# Nanobody mutations against a Campylobacter cadmium, zinc and cobalt-transporting ATPase

Target sequence (possibly one domain of the ATPase): MCKKFTLKNLECANCASKMEEQISKINGVQSVSINFITTKMKLNYDENMEDEILNRCQSIISKIEPNTIMEIL

Starting nanobody, numbered sequentially along the chain: QVQLQESGGGLVQPGGSLRLSCAASGSIYSNDIVGWYRQAPGKQREPVAISVTPDDPRYAEPVKGRFTISRDNAQNKVYLQMNSLKPEDTAVYYCWLFIVRRARASWGQGTQVTVSS

Structure prediction before any mutation:
């Protein structure tokens, strides 16, 4: 499964790098890319684990930059 | 779209307690993320408590040990128990829900909490 998201209120480039690194380690995530300039995230993942993966993505984002919220394109 | 409505705010003396409630117009599932944020005048909105799952609550450092987030998914409600309140807890408190299946957040309209002598 490949989905694209906007990261609303993403304001810190170092935070974006930390998010990308931690999200890449989620079980079932095949690849992730976060573009700080466009505020977009591309996520390739196992669709059978979608709810757990999306919960963990937002959990990681909130821990690093609490006002940043992912929203599907 | 799920709508959120807070209640239970008000004026309380330092050391007092309040219980905030948040009613959701739709279902809250166990893998949805719920939380409370607050915004004091002239400040950026900040997290207070975020429950990643019912068994994984997380708190901002200033409120640890004093505030407790909980939820009742059968009634579509989220709660914030606030004990040992301090003047610096004065803010508008917002309920927040991240709907995992839609990858979208909903926010309540806010409830004022004022802690003053």
């Amino acid at each position: 499964m490949c989905k694209k998201f906007t990261l609303k209120n993403l304001e810190c480039a170092n935070c974006a790098s930390k998010m990308e690194e931690q999200i890449s380690k989620i079980n079932g995530v095949q690849s992730v890319s976060i573009n700080f300039i466009t505020t977009k995230m591309k996520l390739n993942y196992d669709e059978n684990m979608e709810d757990e993966i999306l919960n963990r993505c937002q959990s990681i984002i909130s821990k690093i930059e609490p006002n940043t919220i992912m929203e599907i394109l | 779209q799920v709508q959120l409505q807070e209640s239970g705010g008000g004026l309380v003396q330092p050391g007092g307690s309040l219980r905030l409630s948040c009613a959701a117009s739709g279902s809250i599932y166990s893998n949805d993320i719920v939380g409370w944020y607050r915004q004091a005048p002239g400040k950026q909105r900040e997290p207070v408590a975020i429950s990643v799952t019912p068994d994984d609550p997380r708190y901002a450092e200033p409120v640890k040990g004093r505030f407790t987030i909980s939820r009742d998914n059968a009634q579509n409600k989220v709660y914030l128990q606030m004990n040992s309140l301090k003047p610096e807890d004065t803010a508008v408190y917002y309920c927040w829900l991240f709907i995992v299946r839609r990858a979208r957040a909903s926010w309540g309209q806010g409830t004022q909490v004022t802690v003053s002598s």

All structures and effects described here were predicted by a model, and none was verified by measurement.

## The CDRs facing the target's helix and strand

After N31D, R58Q and R104Y, predicted binding deteriorated sharply, and the mutant could not be placed reliably on the target. In the starting design, Asn31 (CDR1) hydrogen-bonded to the target's Asp51, Arg58 (CDR2) hydrogen-bonded to its Ser59, and Arg104 (CDR3) formed a salt bridge with its Glu71. Together the mutations made the binder more negative near acidic target residues, a plausible cause, though none was tested alone.

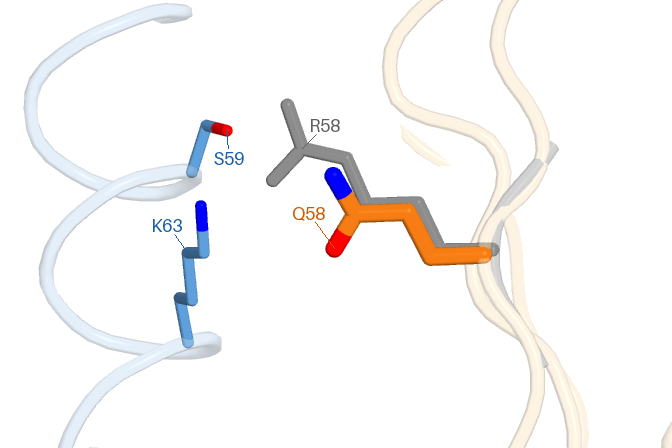
R58Q near the target's Ser59 and Lys63, with the mutant laid onto the earlier pose, the old side chain gray, the new one orange and target residues blue. Each close-up shows one of several predicted models, with close polar atoms joined by dashes; the text counts only contacts that most of the models share.

Introduced into the starting design, R58N, W96F and V100I were a major setback for modelled binding, leaving no dependable pose. In CDR3, Trp96 had rested on the target's Ile69, and Val100 on its Asp51, Leu54 and Asn55. A shorter side chain at 58, a smaller ring at 96 or extra bulk at 100 could each have spoiled the fit.

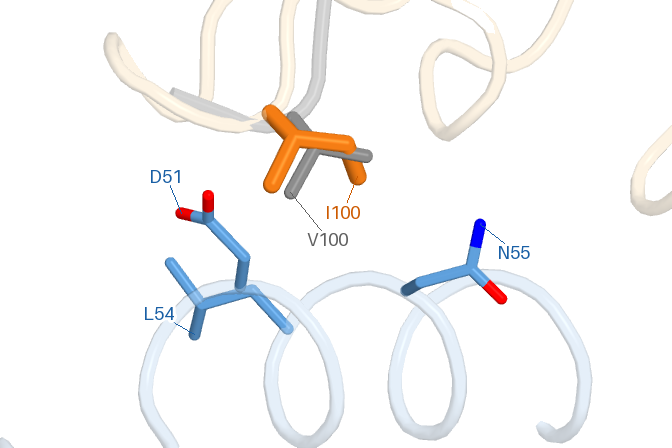
V100I beside the target's Asp51, Leu54 and Asn55.

In the F98P and R104G mutant, the computed hold on the target was far weaker, and the binder's placement was uncertain. Phe98 in CDR3 had lain against the target's Gln58, Ile69 and Met70. Both that ring and the charge at 104 were gone, and proline and glycine may also have changed the shape of the loop.

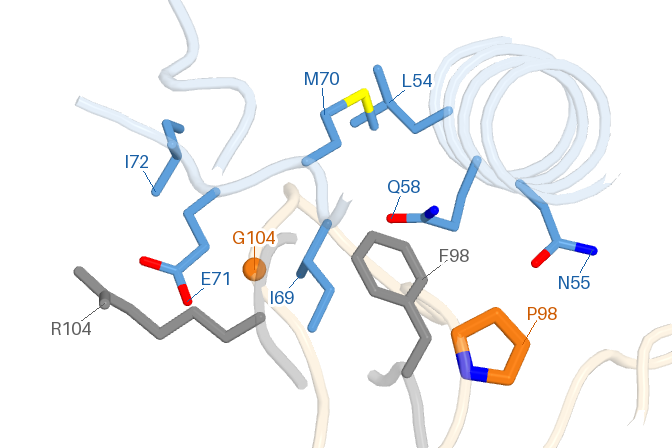
F98P and R104G with the target's Leu54, Asn55, Gln58 and Ile69 through Ile72.

The takeaway for R104D alone was a steep fall in predicted binding, again without a trustworthy pose. Aspartate put a negative charge where arginine had paired with the target's Glu71. Every mutant lacking Arg104 had lost its pose, which suggested that the starting design relied on this long, positive side chain, although only this charge reversal isolated the position.

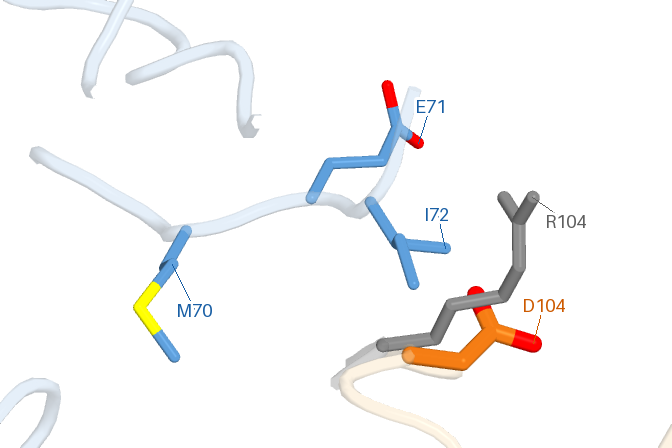
R104D beside the target's Met70, Glu71 and Ile72.

## Aromatic positions in CDR3 and CDR2

With F98W and A105S, modelled binding improved. Trp98 kept the contacts with the target's Gln58 and Met70, traded Ile69 for Leu54, and hydrogen-bonded to the Met70 backbone, which a phenylalanine ring cannot do. Ser105 in CDR3 only grazed the target's Ile69, where alanine had packed, and Arg104 stopped leaning on the target's Glu71. The indole was the likelier source of the gain, but the mutations were not separated. Both were carried forward as the running best.

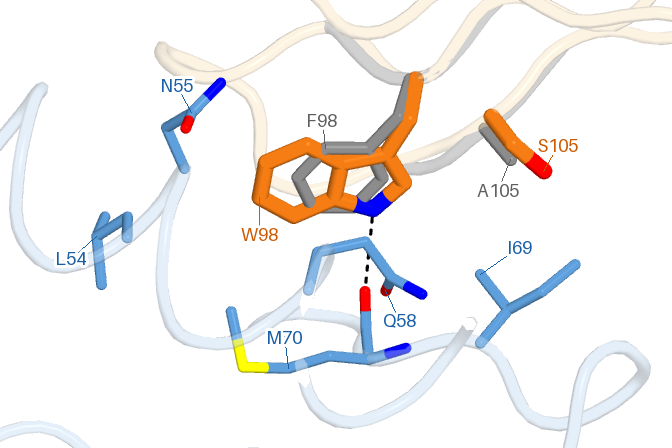
F98W and A105S with the target's Leu54, Asn55, Gln58, Ile69 and Met70.

Added to the running best, V52F was a predicted improvement for binding. Val52 in CDR2 had touched the target's Ser59 and made a backbone hydrogen bond to its Asn55. Phenylalanine preserved both and reached along the helix to Ser62 and Lys63, while the binder's Asp56 gained a salt bridge to that lysine. The ring probably covered surface that valine was too short to reach, and it was kept.

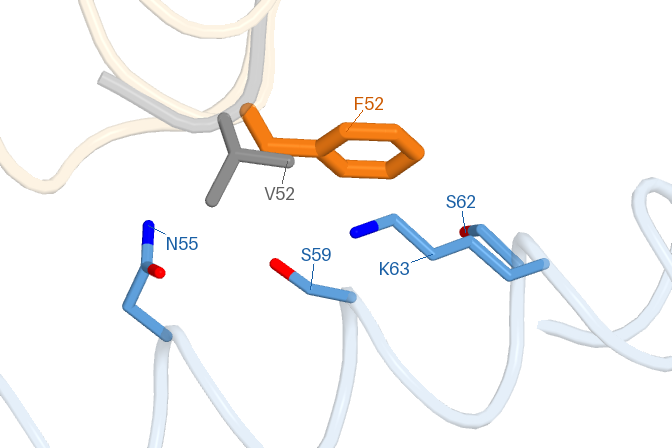
V52F against the target's Asn55, Ser59, Ser62 and Lys63.

In the W96H and S105T mutant, the expected hold on the target was much weaker than in the running best. The smaller, more polar His96 hardly reached the target's Ile69, although Thr105 now packed against it. In the framework, Trp107 lost its own contact with Ile69, and Arg45 lost a backbone hydrogen bond to the target's Asn67. Thinner hydrophobic cover over Ile69 was a plausible cause, but either mutation could have contributed.

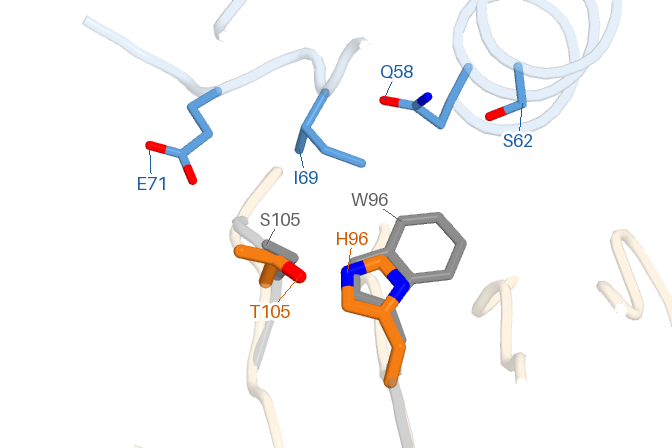
S105T and W96H with the target's Gln58, Ser62, Ile69 and Glu71.

## CDR1 and the tip of CDR3

For I33L with A103L, the takeaway was that computed binding deteriorated. Leu33 in CDR1 met the target's Gln58 as isoleucine had. Ala103 in CDR3 had sat on the target's Phe5, sharing a backbone hydrogen bond with its Ile72; leucine kept both and added packing on Lys3, Leu54 and Ile72.

Elsewhere, Phe52 lost its bond to the target's Asn55, and Val100 left the target's Leu54. The binder's Asp55 took over from Asp56 in pairing with the target's Lys63 and also reached its Arg56. These changes suggested that the binder had shifted.

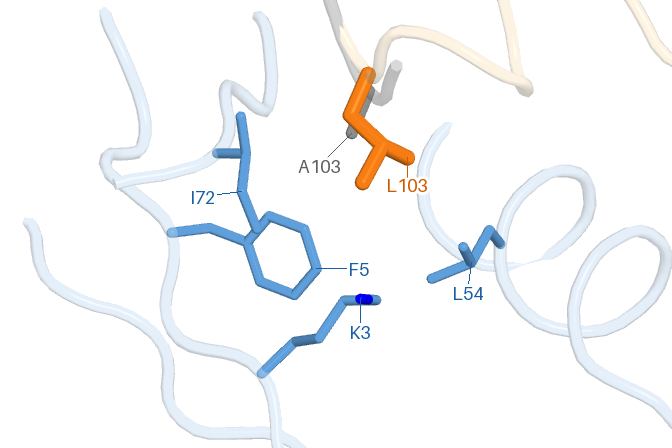
A103L among the target's Lys3, Phe5, Leu54 and Ile72.

Predicted binding after Y29S remained comparable to the running best. Neither tyrosine nor serine at this CDR1 position made lasting contact with the target, which probably explained the tolerance. The binder's Ile33 and Thr53 picked up the target's Ser59 and Asn55, respectively, while Phe52 lost its bond to Asn55 and Ala103 left the target's Phe5. The mutation was not kept.

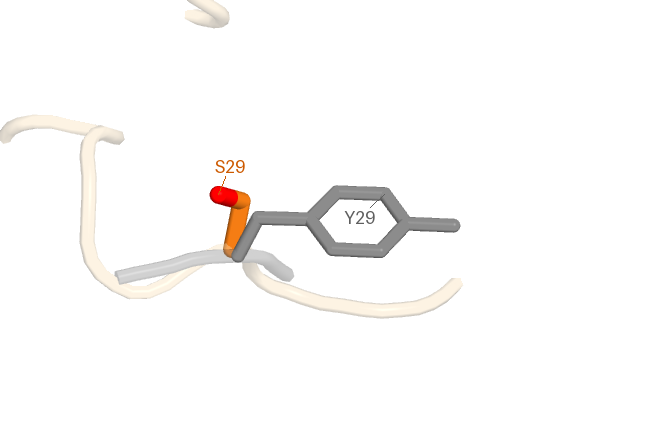
Y29S, with no target residue close enough to be drawn.

Introduced together, P57L, V100A and R102T were an improvement for modelled binding. Position 57 in CDR2 had no stable target contact before or after, and position 102 in CDR3 still only brushed the target's Ile72. Ala100 stayed on the target's Asp51 but released Leu54 and Asn55, and the binder's Arg101 lost a salt bridge to Asp51. Meanwhile, Trp98 gained the target's Asn55 and Trp96 its Gln58.

The smaller residue at 100 may have let the tryptophans settle closer, though no mutation could be credited individually. All three joined the running best.

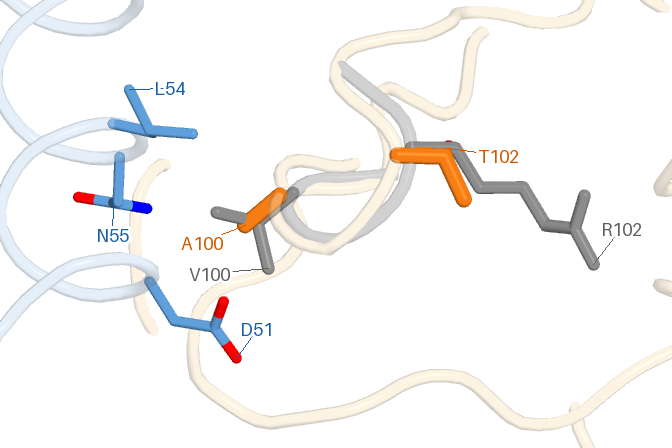
V100A and R102T near the target's Asp51, Leu54 and Asn55.

With A103L alone, the binder's predicted hold was far weaker than in the new running best. Leucine again added packing on the target's Lys3, Leu54 and Ile72 while retaining the Phe5 contact and the backbone bond, but the binder's Ala100 came away from the target's Asp51. The larger side chain may have propped the loop off the helix, so that touching more of the target brought no benefit.

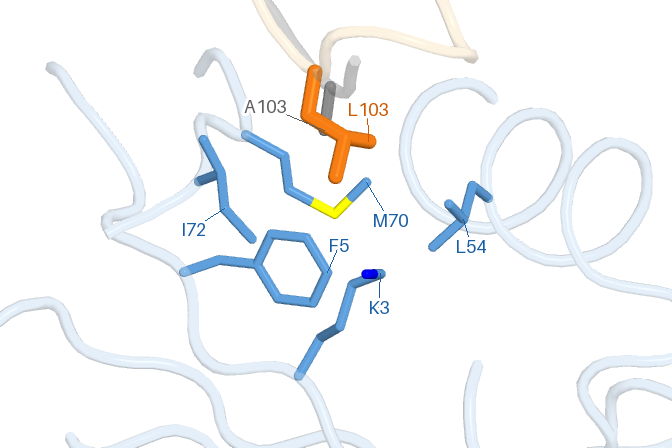
A103L with the target's Lys3, Phe5, Leu54, Met70 and Ile72.

The takeaway for R101N with A103W was a large drop in expected binding. Asn101 in CDR3, like the arginine before it, scarcely met the target's Asp51. Trp103 spread over the target's Lys3, Glu50, Leu54 and Ile72 and hydrogen-bonded to Asp51, but gave up Phe5 and the backbone bond to Ile72. Hydrogen bonds from Trp98 to the target's Met70 and from Phe52 to its Asn55 also disappeared. This fitted crowding at 103, although the lost charge at 101 may have mattered too.

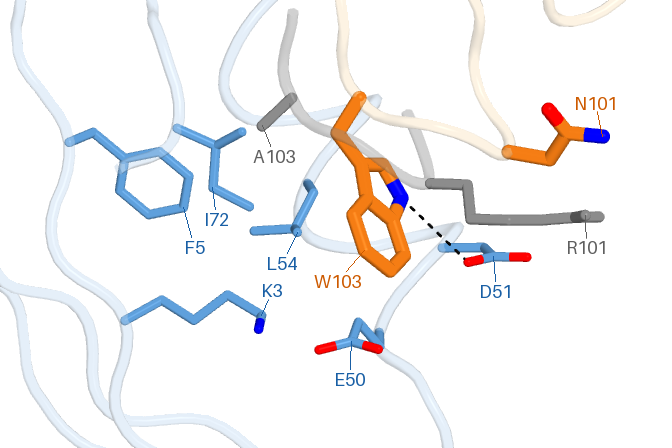
A103W and R101N with the target's Lys3, Phe5, Glu50, Asp51, Leu54 and Ile72.

After N31Q, computed binding remained about the same. Asn31 in the running best lay against the target's Asp51 and Glu52; glutamine kept Asp51 and the backbone hydrogen bond to the target's Asn55 but dropped Glu52. Either neutral amide seemed to suit this acidic patch, and the running best retained asparagine.

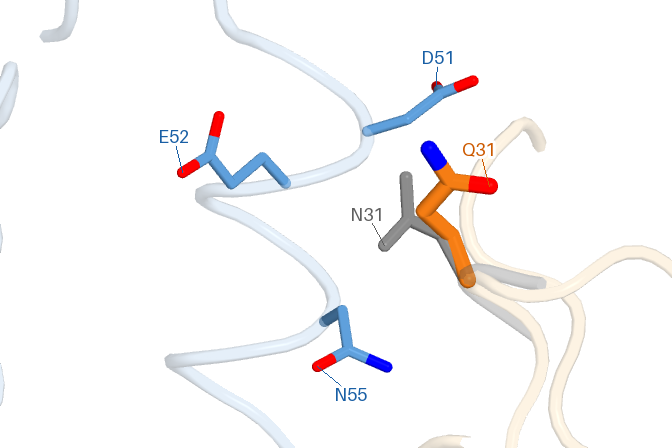
N31Q beside the target's Asp51, Glu52 and Asn55.

## The target's strand edge and neighboring helix

Introduced into the running best, S105R was a severe setback for predicted binding. Ser105 had by then formed a hydrogen bond to the target's Glu71. Arginine made a salt bridge there and packed on Ile69, but also brought its positive charge close to the target's Lys8. The binder's Arg45, Trp96 and Trp98 lost contact with the target's Asn67, Gln58 and Asn55, respectively. Repulsion and bulk probably outweighed the new ion pair.

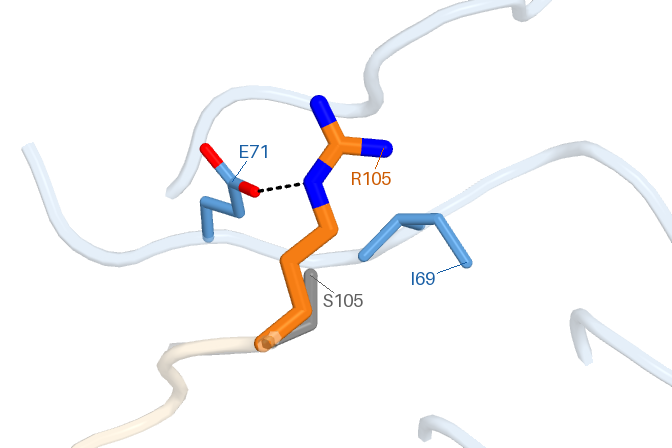
S105R beside the target's Ile69 and Glu71.

In the F52I and A103R mutant, the modelled hold was much weaker, and no reliable pose emerged. Isoleucine removed the ring that had covered the target's Ser59, Ser62 and Lys63. Arginine put a long, positive side chain at 103, where leucine had reached the target's Lys3. Crowding or repulsion there was plausible, but could not be separated from the loss of Phe52.

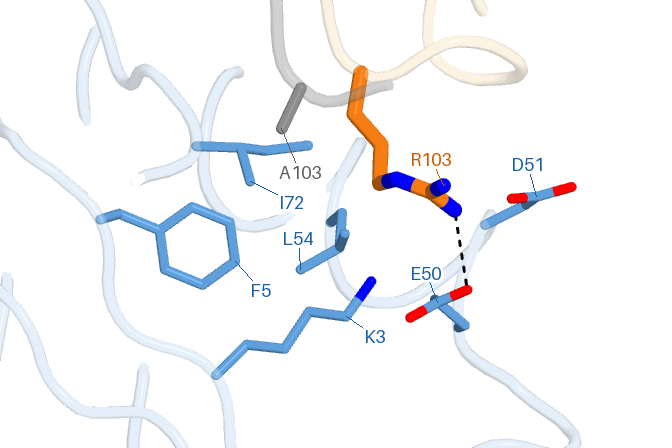
A103R among the target's Lys3, Phe5, Glu50, Asp51, Leu54 and Ile72.

For I33L, W98A and R101G, the takeaway was that predicted binding deteriorated greatly. Leu33 still met the target's Gln58, and Gly101 remained marginal. Ala98, however, only skimmed Gln58, losing tryptophan's packing on the target's Leu54, Asn55 and Met70 and its hydrogen bond. The backbone bonds from Asn31 and Phe52 to the target's Asn55 also vanished. Removing the central ring was the likeliest cause, though it was not isolated.

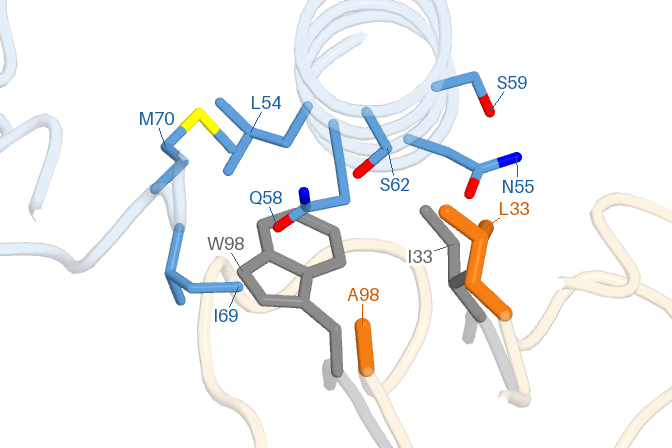
W98A and I33L with the target's Leu54, Asn55, Gln58, Ser59, Ser62, Ile69 and Met70.

## The resulting interface

The best design overall carried V52F, P57L, F98W, V100A, R102T and A105S. It was predicted to bind far better than the starting nanobody, with a confidently modelled interface.

Final sequence: QVQLQESGGGLVQPGGSLRLSCAASGSIYSNDIVGWYRQAPGKQREPVAISFTPDDLRYAEPVKGRFTISRDNAQNKVYLQMNSLKPEDTAVYYCWLWIARTARSSWGQGTQVTVSS

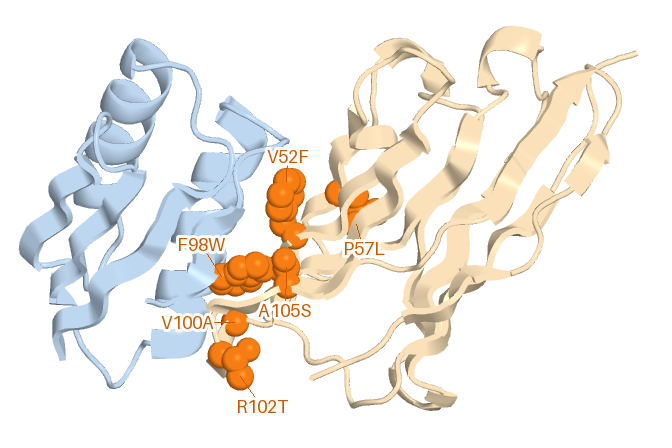
The whole final complex, with the target pale blue, the binder pale orange and side chains that differ from the start as orange spheres.

## What the predictions favored for this target

The predictions favored large aromatic side chains across the target's helix and adjacent strand. The binder's Trp98 spanned the target's Leu54, Asn55, Gln58 and Met70 and donated a hydrogen bond to the strand backbone. Trp96 and Trp107 covered the target's Ile69, and Phe52 covered its Ser59, Ser62 and Lys63. Every mutant that shrank the ring at 52, 96 or 98 fared much worse, though always alongside other mutations.

Small residues were favored between these anchors: alanine at binder position 103, whose backbone paired with the target's Ile72, and, less certainly, alanine at 100 and serine at 105. Around the edge, the models favored a neutral amide at 31 facing the target's Asp51, aspartate at 56 facing its Lys63, and arginine at 104, although that arginine ended up resting on the target's Ile72 rather than pairing with Glu71. The framework's Tyr37, Arg45 and Pro47 held the target's loop at Pro66 and Asn67.

The predictions argued against bulk at binder position 103, a negative charge at 104, and a long, positive side chain at 105 near the target's Lys8. Added contacts were generally disfavored when they came at the expense of existing packing and backbone hydrogen bonds.